Scientist: How does a small helical protein cover greasy, aromatic side chains when charged ones sit right beside them? That is the problem on this target, the predicted transcriptional regulator YdeE from Fodinibius, annotated with an AraC-type DNA-binding domain. Our sequence may be just one domain of it, and the binder is a 75-residue minibinder.

Target: MTIVEKKSFTVVGLPVTATWQQLHEKMPTAWKLFKERLTEIAGRKNDVMMDLSLDVADGRYRQFIGVEVEGDPHLPDDMEKVTIPSQTYIYEHHEGDITDIAQTFGAMYDWAEQQEVDAGDFKIDYGYTRDRPESPHDLYIKIED

Starting binder: MEYTKEQEKFLKMVEDFKEELGDLFPEDLQDQVEDYLEVYLNSYSPEEADEVFSDLVDGYTTIFSLLKLEKKKRK

Co-folded model of the target and the binder:
């Protein structure tokens, strides 16, 4: 684990806002839909997809499945754009099985506690491709002041 | 049952999370995951079933990551 700065970037994709009970039913469907619609997004920087955990409020998790874009492309129907500011993260490169990513995030939170770093709710899981399972992921957890 | 090795690994991960997360892990989530796989695997061609499984893994990866964060915050 390291601490890195990441410049502002823009993601176009599908929001998923749900309670915990709804989220496990909605996320697989949202991934299926987004993968089918990926090519509708003009201005993609690359075809590597990501899942942003934007926040949690009142028991509702705000997830965002998307792809990084350059410029200000026209949005496909029912897609949204989010711009993430320049900020500092706990970073880890994950080369293991995708089913181990949650354990890696857990280790990043443990590392933050050991370093007395304030790990926030916002995180980035970057590396989703159609070419599974050997794709590496880049994992980021926002550091709060 | 005819789970692939990847599907068996995923189900093992779900079981391990249930043990690790304790009361935070919803009581029936493991059964729901298993039922979801069985319904989709039996309802689709083998090729479509692989795509459904990939989407399921991507979806549940986020959820387990969030549950680990929530457990961490309780301390």

Colleague: The binder lays its third helix between two sides of the site, with the target's W20, H24, W31 and K35 on one and I98, A102 and Y109 on the other. Its first two helices add flanking contacts. All structures and effects here come from comparing predicted interfaces, and none is measured.

Scientist: Take K75->R, at the binder's tip, where the lysine has no steady contact with the target.

Colleague: Computed binding is essentially unchanged, so the start remains the working design. The arginine only grazes the target's E113, probably too loosely to matter.

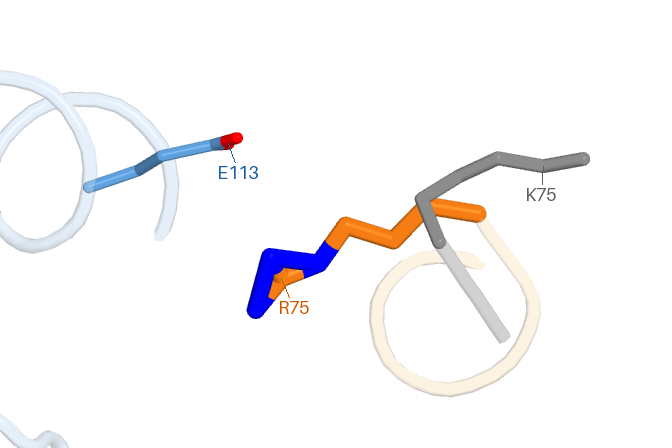
K75->R near the target's E113, with the old side chain gray, the new one orange and target residues blue. The close-ups each come from a single predicted structure, whose polar contacts are dashed; the description keeps to bonds found in a majority of the models.

Scientist: What about Y36->L + D55->E + Y60->N? Both tyrosines rest on the target's P28, Y60 also on its H24, while D55 touches its W31 and K32 and pairs with K35.

Colleague: That candidate comes out behind in the prediction and is dropped. It has no reliable pose to interpret. Removing two rings may cost packing, but the swaps can't be separated.

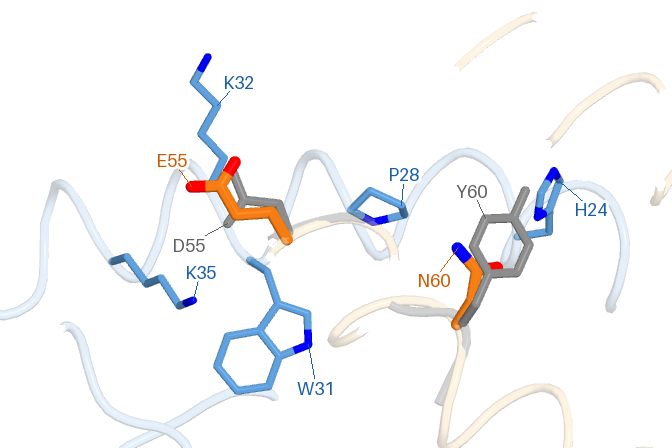
D55->E and Y60->N with the target's H24, P28, W31, K32 and K35.

Scientist: And E20->I + K68->Y? E20 brushes the target's Q103, and K68 hydrogen-bonds to it.

Colleague: Computed binding goes up, and this becomes the working design. Both new residues lie against Q103, and Y68 also covers the target's G106. Glycine leaves the helix surface open, which may suit a flat ring, though the credit belongs to the pair.

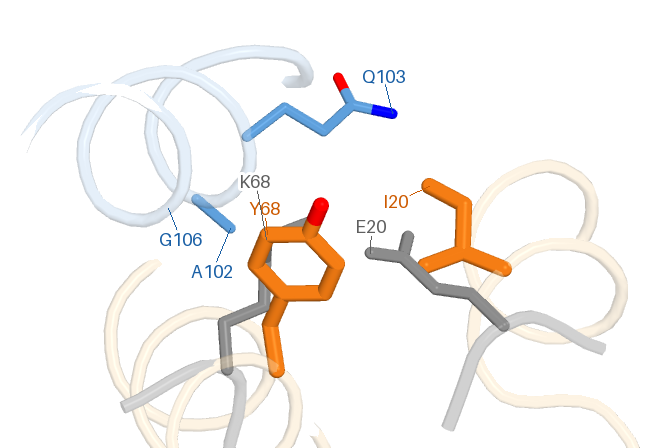
K68->Y and E20->I beside the target's A102, Q103 and G106.

Scientist: Next is E6->R + L56->Q + V57->L. E6 pairs with the target's R132 but sits near its like-charged E134. L56 touches the target's P28, and V57 its I98.

Colleague: The modelled interaction gets much weaker, so we discard it. R6 pairs with E134 and the other two keep their partners, but the binder shifts and its K9 loses a salt bridge to E134. The two positive residues may be competing.

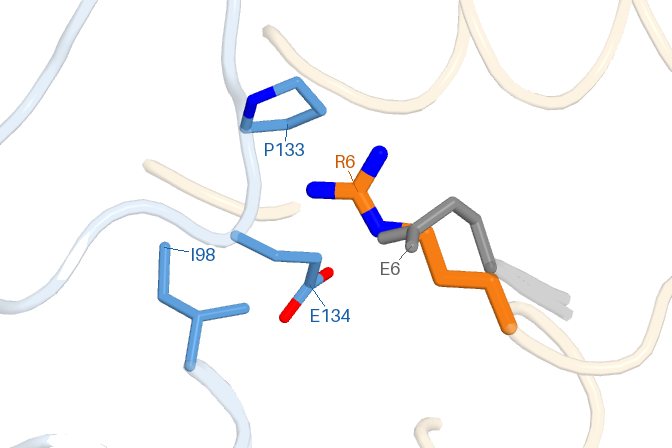
E6->R near the target's I98, P133 and E134, with the old binder laid onto the new pose.

Scientist: How does L29->I + G59->A + I63->T fare? L29 touches the target's W20, G59 hardly reaches its M27, P28 and W31, and I63 lies against its L23 and H24.

Colleague: It comes out ahead in the prediction and is the new working design. I29 meets H24, T63 keeps both partners, and A59 settles against P28 and W31. Alanine plausibly fills a small gap and steadies the helix, but no swap is isolated.

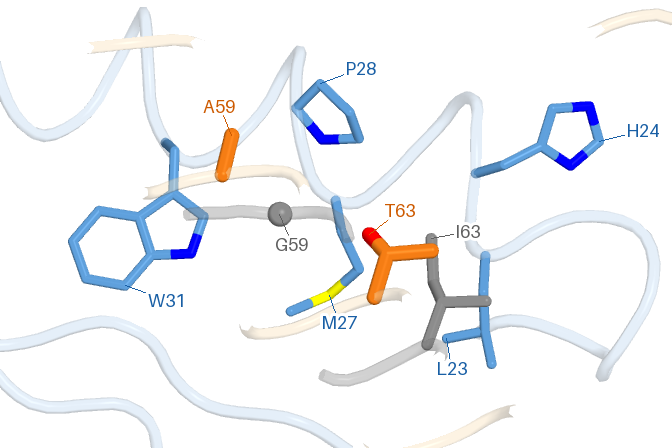
I63->T and G59->A among the target's L23, H24, M27, P28 and W31.

Scientist: Suppose we make D58->E + Y60->F. D58 pairs with the target's K35 and touches its Y128, and Y60 rests on its P28.

Colleague: Computed binding goes down sharply, and neither swap stays. E58 keeps the salt bridge but contacts W31 instead of Y128, F60 moves to the target's H24, and the binder's T62 loses its hydrogen bond to W31. Even conservative changes seem to disturb this region.

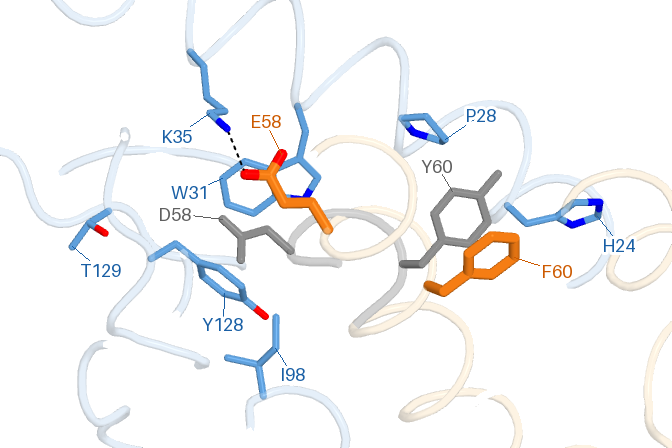
D58->E and Y60->F with the target's H24, P28, W31, K35 and Y128.

Scientist: Then K9->R + L67->E + Y68->F? K9 touches the target's T99 and pairs with its E134, L67 lies on its W20, and Y68 on its A102 and Q103.

Colleague: This is predicted to be very damaging and is left out. R9 pairs with the target's D97 and E134 but approaches its positive R132. F68 keeps the same neighbors, while E67 puts a charge against the tryptophan. Either uncomfortable charge could contribute.

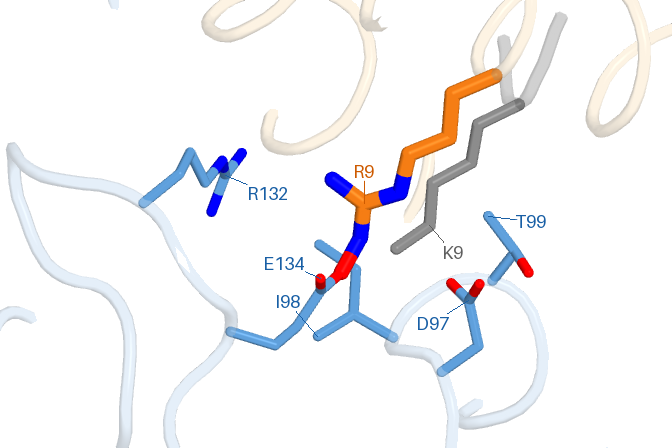
K9->R near the target's D97, T99, R132 and E134.

Scientist: Consider F17->L + K73->Q. F17 sits on the target's A102, and K73 forms a salt bridge with its D121.

Colleague: The candidate falls far behind in the prediction, so the working design stands. The model can't place it with confidence. Losing either the ring or the charge might be responsible.

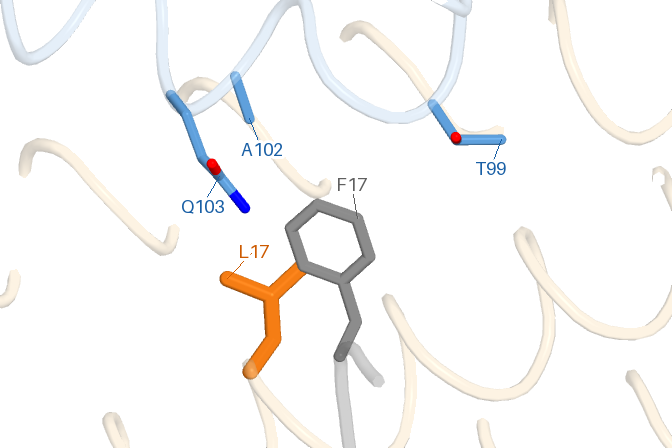
F17->L by the target's T99, A102 and Q103.

Scientist: What happens with Q32->R + E70->D? The binder's Q32 skims the target's H24 and E25, while E70 touches its W20 and hydrogen-bonds to its Y61.

Colleague: The modelled interaction gets weaker, and we pass on it. R32 rests against E25, and D70 keeps both partners and the hydrogen bond, so these contacts don't explain the decline.

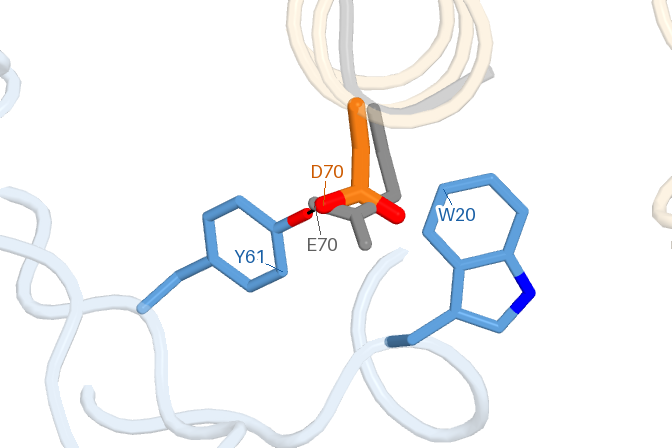
E70->D beside the target's W20 and Y61.

Scientist: And E70->P alone, starting from those same W20 and Y61 contacts?

Colleague: Computed binding goes down, so glutamate stays. Proline gives up both partners and touches the target's Y109. It lacks the backbone hydrogen that a helix needs, so it probably distorts the end of helix 3.

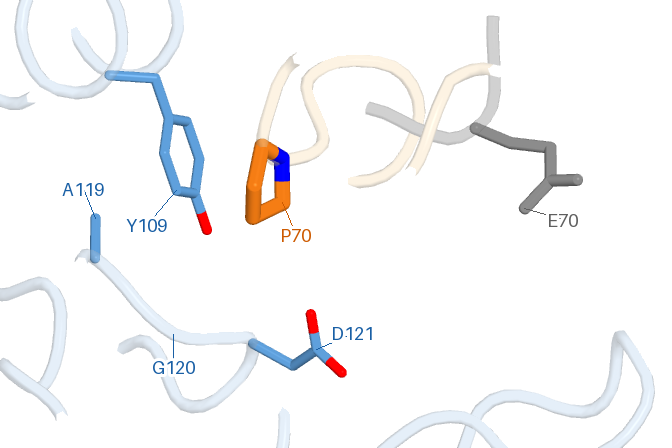
E70->P near the target's Y109 and D121, with the old binder laid onto the new pose.

Scientist: Now E51->F + T61->V + F64->Y. The binder's E51 has no stable partner, T61 lies against the target's I98 and I101, and F64 just reaches its A102.

Colleague: It comes out behind in the prediction and isn't kept. F51 finds the target's R130, and V61 keeps only I98. Y64 rests on A102 while the binder's F17 loses that contact, so one ring may simply displace another.

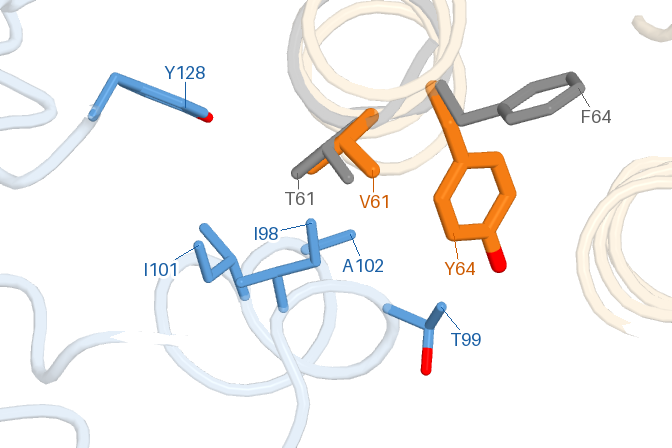
T61->V and F64->Y with the target's I98, I101, A102 and Y128.

Scientist: What does I29->F do, where isoleucine touches the target's H24?

Colleague: Computed binding goes down steeply, and I29 remains. Phenylalanine still meets H24, but the binder's neighboring D28 no longer does. The ring may be too bulky for that corner, though the contacts hardly account for so large a drop.

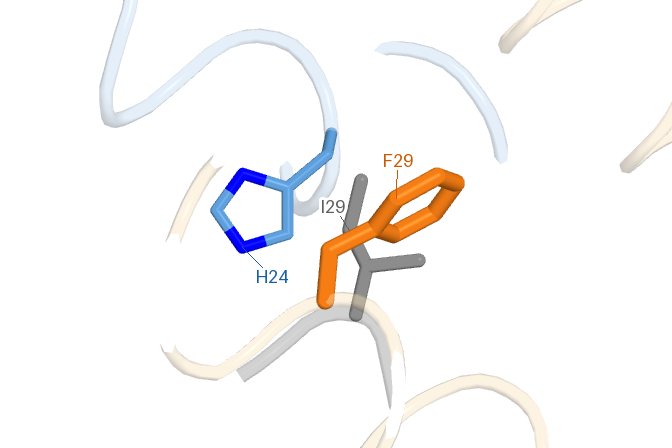
I29->F next to the target's H24.

Scientist: How about D55->V? The aspartate currently makes a salt bridge with the target's K35.

Colleague: That is predicted to be advantageous, and it joins the working design. Valine nestles against the target's W31 and K32, while the binder's S54 hydrogen-bonds to K35, which still pairs with D58. An exposed salt bridge often earns little, so covering the tryptophan and a lysine's carbon chain is plausibly worth more.

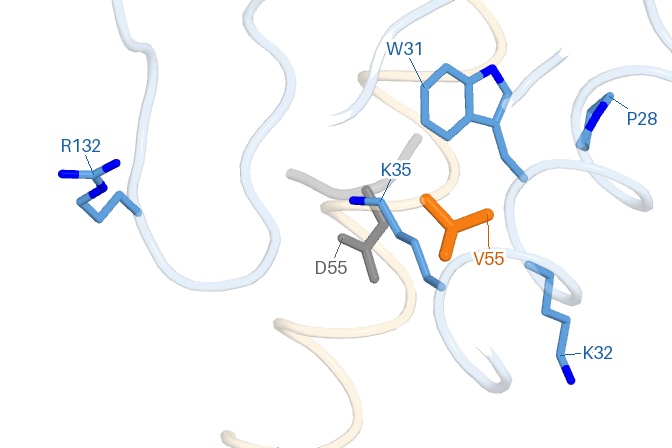
D55->V among the target's P28, W31, K32, K35 and R132.

Scientist: Next, Q32->I + D58->R + Y60->F. Q32 and Y60 now only graze the target's H24, Y60 also its P28. D58 touches its W31 and Y128 and pairs with K35.

Colleague: The modelled interaction gets far weaker, and all three are dropped. No dependable pose emerges. Putting a positive charge beside K35 is a reasonable suspect, but only that.

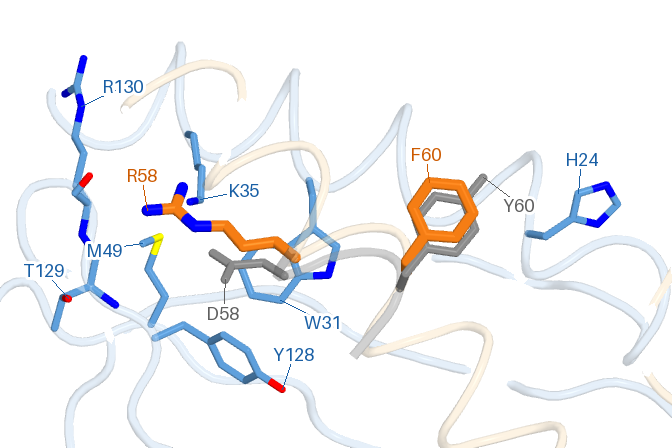
D58->R and Y60->F near the target's H24, W31, K35 and Y128, with the variant laid onto the earlier design's pose.

Scientist: And E51->D + T61->I + T62->S? E51 is still free, and T61 touches the target's I98, I101 and Y128. T62 hydrogen-bonds to the target's W31 and lies against its D51 and Y128.

Colleague: The set is predicted to be tolerated, with no real gain, so the working design holds. The binder's new aspartate stays free, and I61 keeps the same neighbors. S62 hydrogen-bonds to the target's W31 and D51, suggesting that its hydroxyl can compensate for the lost methyl.

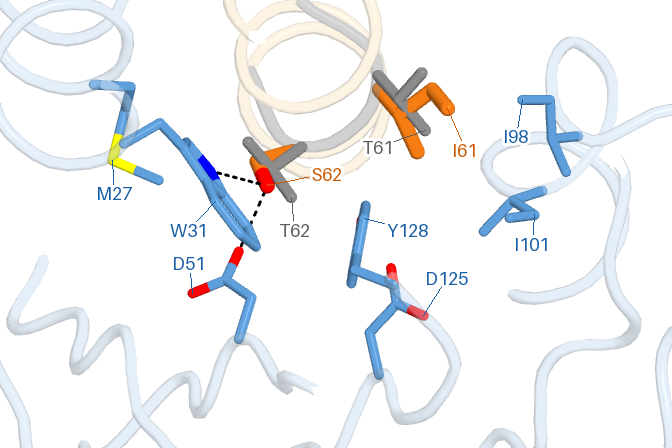
T62->S and T61->I with the target's W31, D51, I98, I101 and Y128.

Scientist: What if we make F17->D, where the ring rests on the target's A102?

Colleague: Computed binding goes down, and we keep F17. Aspartate finds no lasting contact. A short, charged side chain is probably a poor cover for alanine, and the ring may also support the binder's own fold.

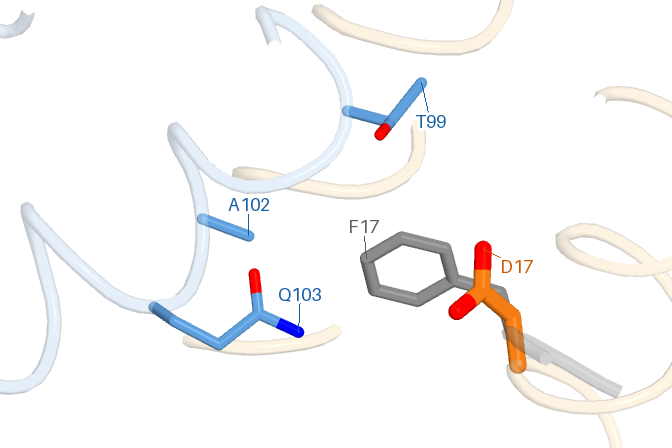
F17->D by the target's T99, A102 and Q103.

Scientist: Take D58->R + T63->Q + K75->R. D58 has the target's K35, W31 and Y128 as partners, T63 has its L23 and H24, and K75 has none.

Colleague: That lands far behind in the prediction and is set aside. R58 reaches the target's E134 and T129 backbone but sits near the positive K35. Q63 on the binder hydrogen-bonds to the target's H24 and W20 backbone, and R75 stays free. The new bonds apparently can't offset the repulsion and the lost contact between our A59 and the target's W31, though the blame can't be divided.

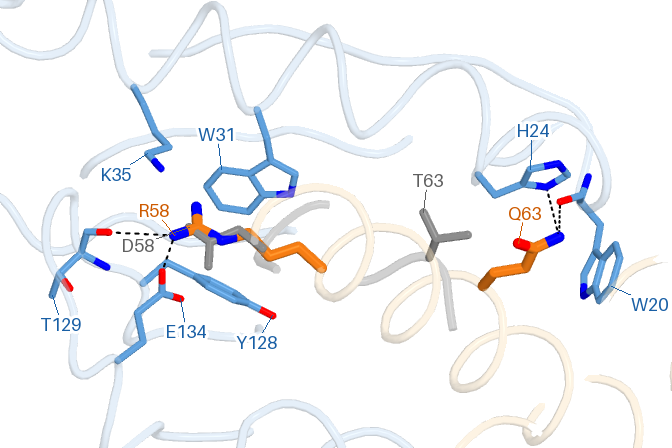
D58->R and T63->Q with the target's W20, H24, W31, K35, T129 and E134.

Scientist: What about E70->I? At this point the glutamate hydrogen-bonds to the target's Y61.

Colleague: The modelled interaction gets weaker, so E70 is retained. Isoleucine leans on the target's W20 and Y61 but can't make that bond. Since the aspartate candidate keeps the bond and also slips, glutamate's length or its comfort in a helix may matter too.

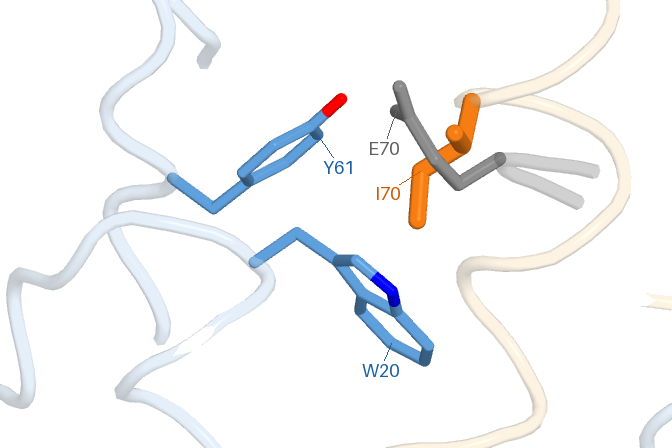
E70->I beside the target's W20 and Y61.

Scientist: And V57->A, where valine touches the target's I98?

Colleague: It is predicted to be damaging, and valine stays. Alanine makes no steady contact, most likely because it is too short to reach I98.

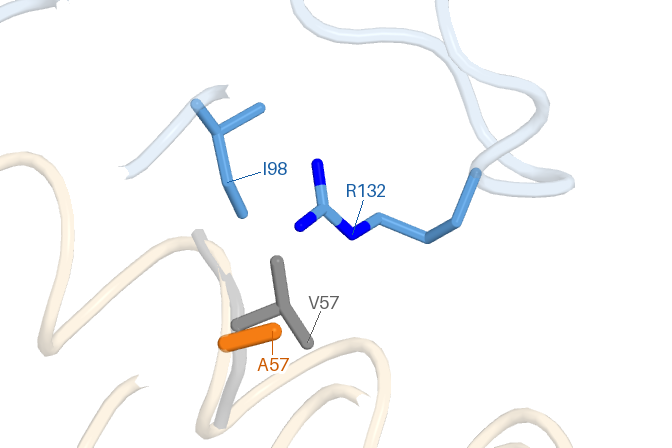
V57->A near the target's I98 and R132.

Scientist: Which design is best overall?

Colleague: The one carrying E20->I + L29->I + D55->V + G59->A + I63->T + K68->Y. It comes out far ahead of the start in the prediction, with a confidently modelled interface.

Final binder: MEYTKEQEKFLKMVEDFKEILGDLFPEDIQDQVEDYLEVYLNSYSPEEADEVFSVLVDAYTTTFSLLYLEKKKRK

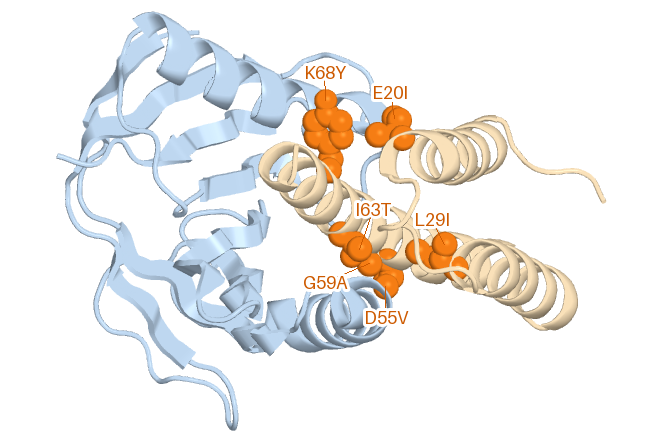
The final complex, with the target pale blue, the binder pale orange and side chains that differ from the start as orange spheres.

Scientist: So what does this target want from a binder?

Colleague: The predictions favor a closely fitted third helix. Single swaps support valine at binder position 55 against the target's W31 and K32, valine at 57 against its I98, and glutamate at 70 by its Y61. On the flanks, they favor phenylalanine at 17 over the target's A102 and isoleucine rather than phenylalanine at 29 by its H24.

Grouped swaps give less certain support to alanine at 59, threonine at 63, and isoleucine at 20 with tyrosine at 68 around the target's Q103. They also suggest keeping D58 opposite the target's K35, Y60 near its P28, a small hydroxyl side chain at 62 for its W31, and a nonpolar residue at 67 for its W20. The predictions argue against proline at 70, shrinking 57 and, more tentatively, positive charge at 58 or added charge against the tryptophan at the binder's position 67.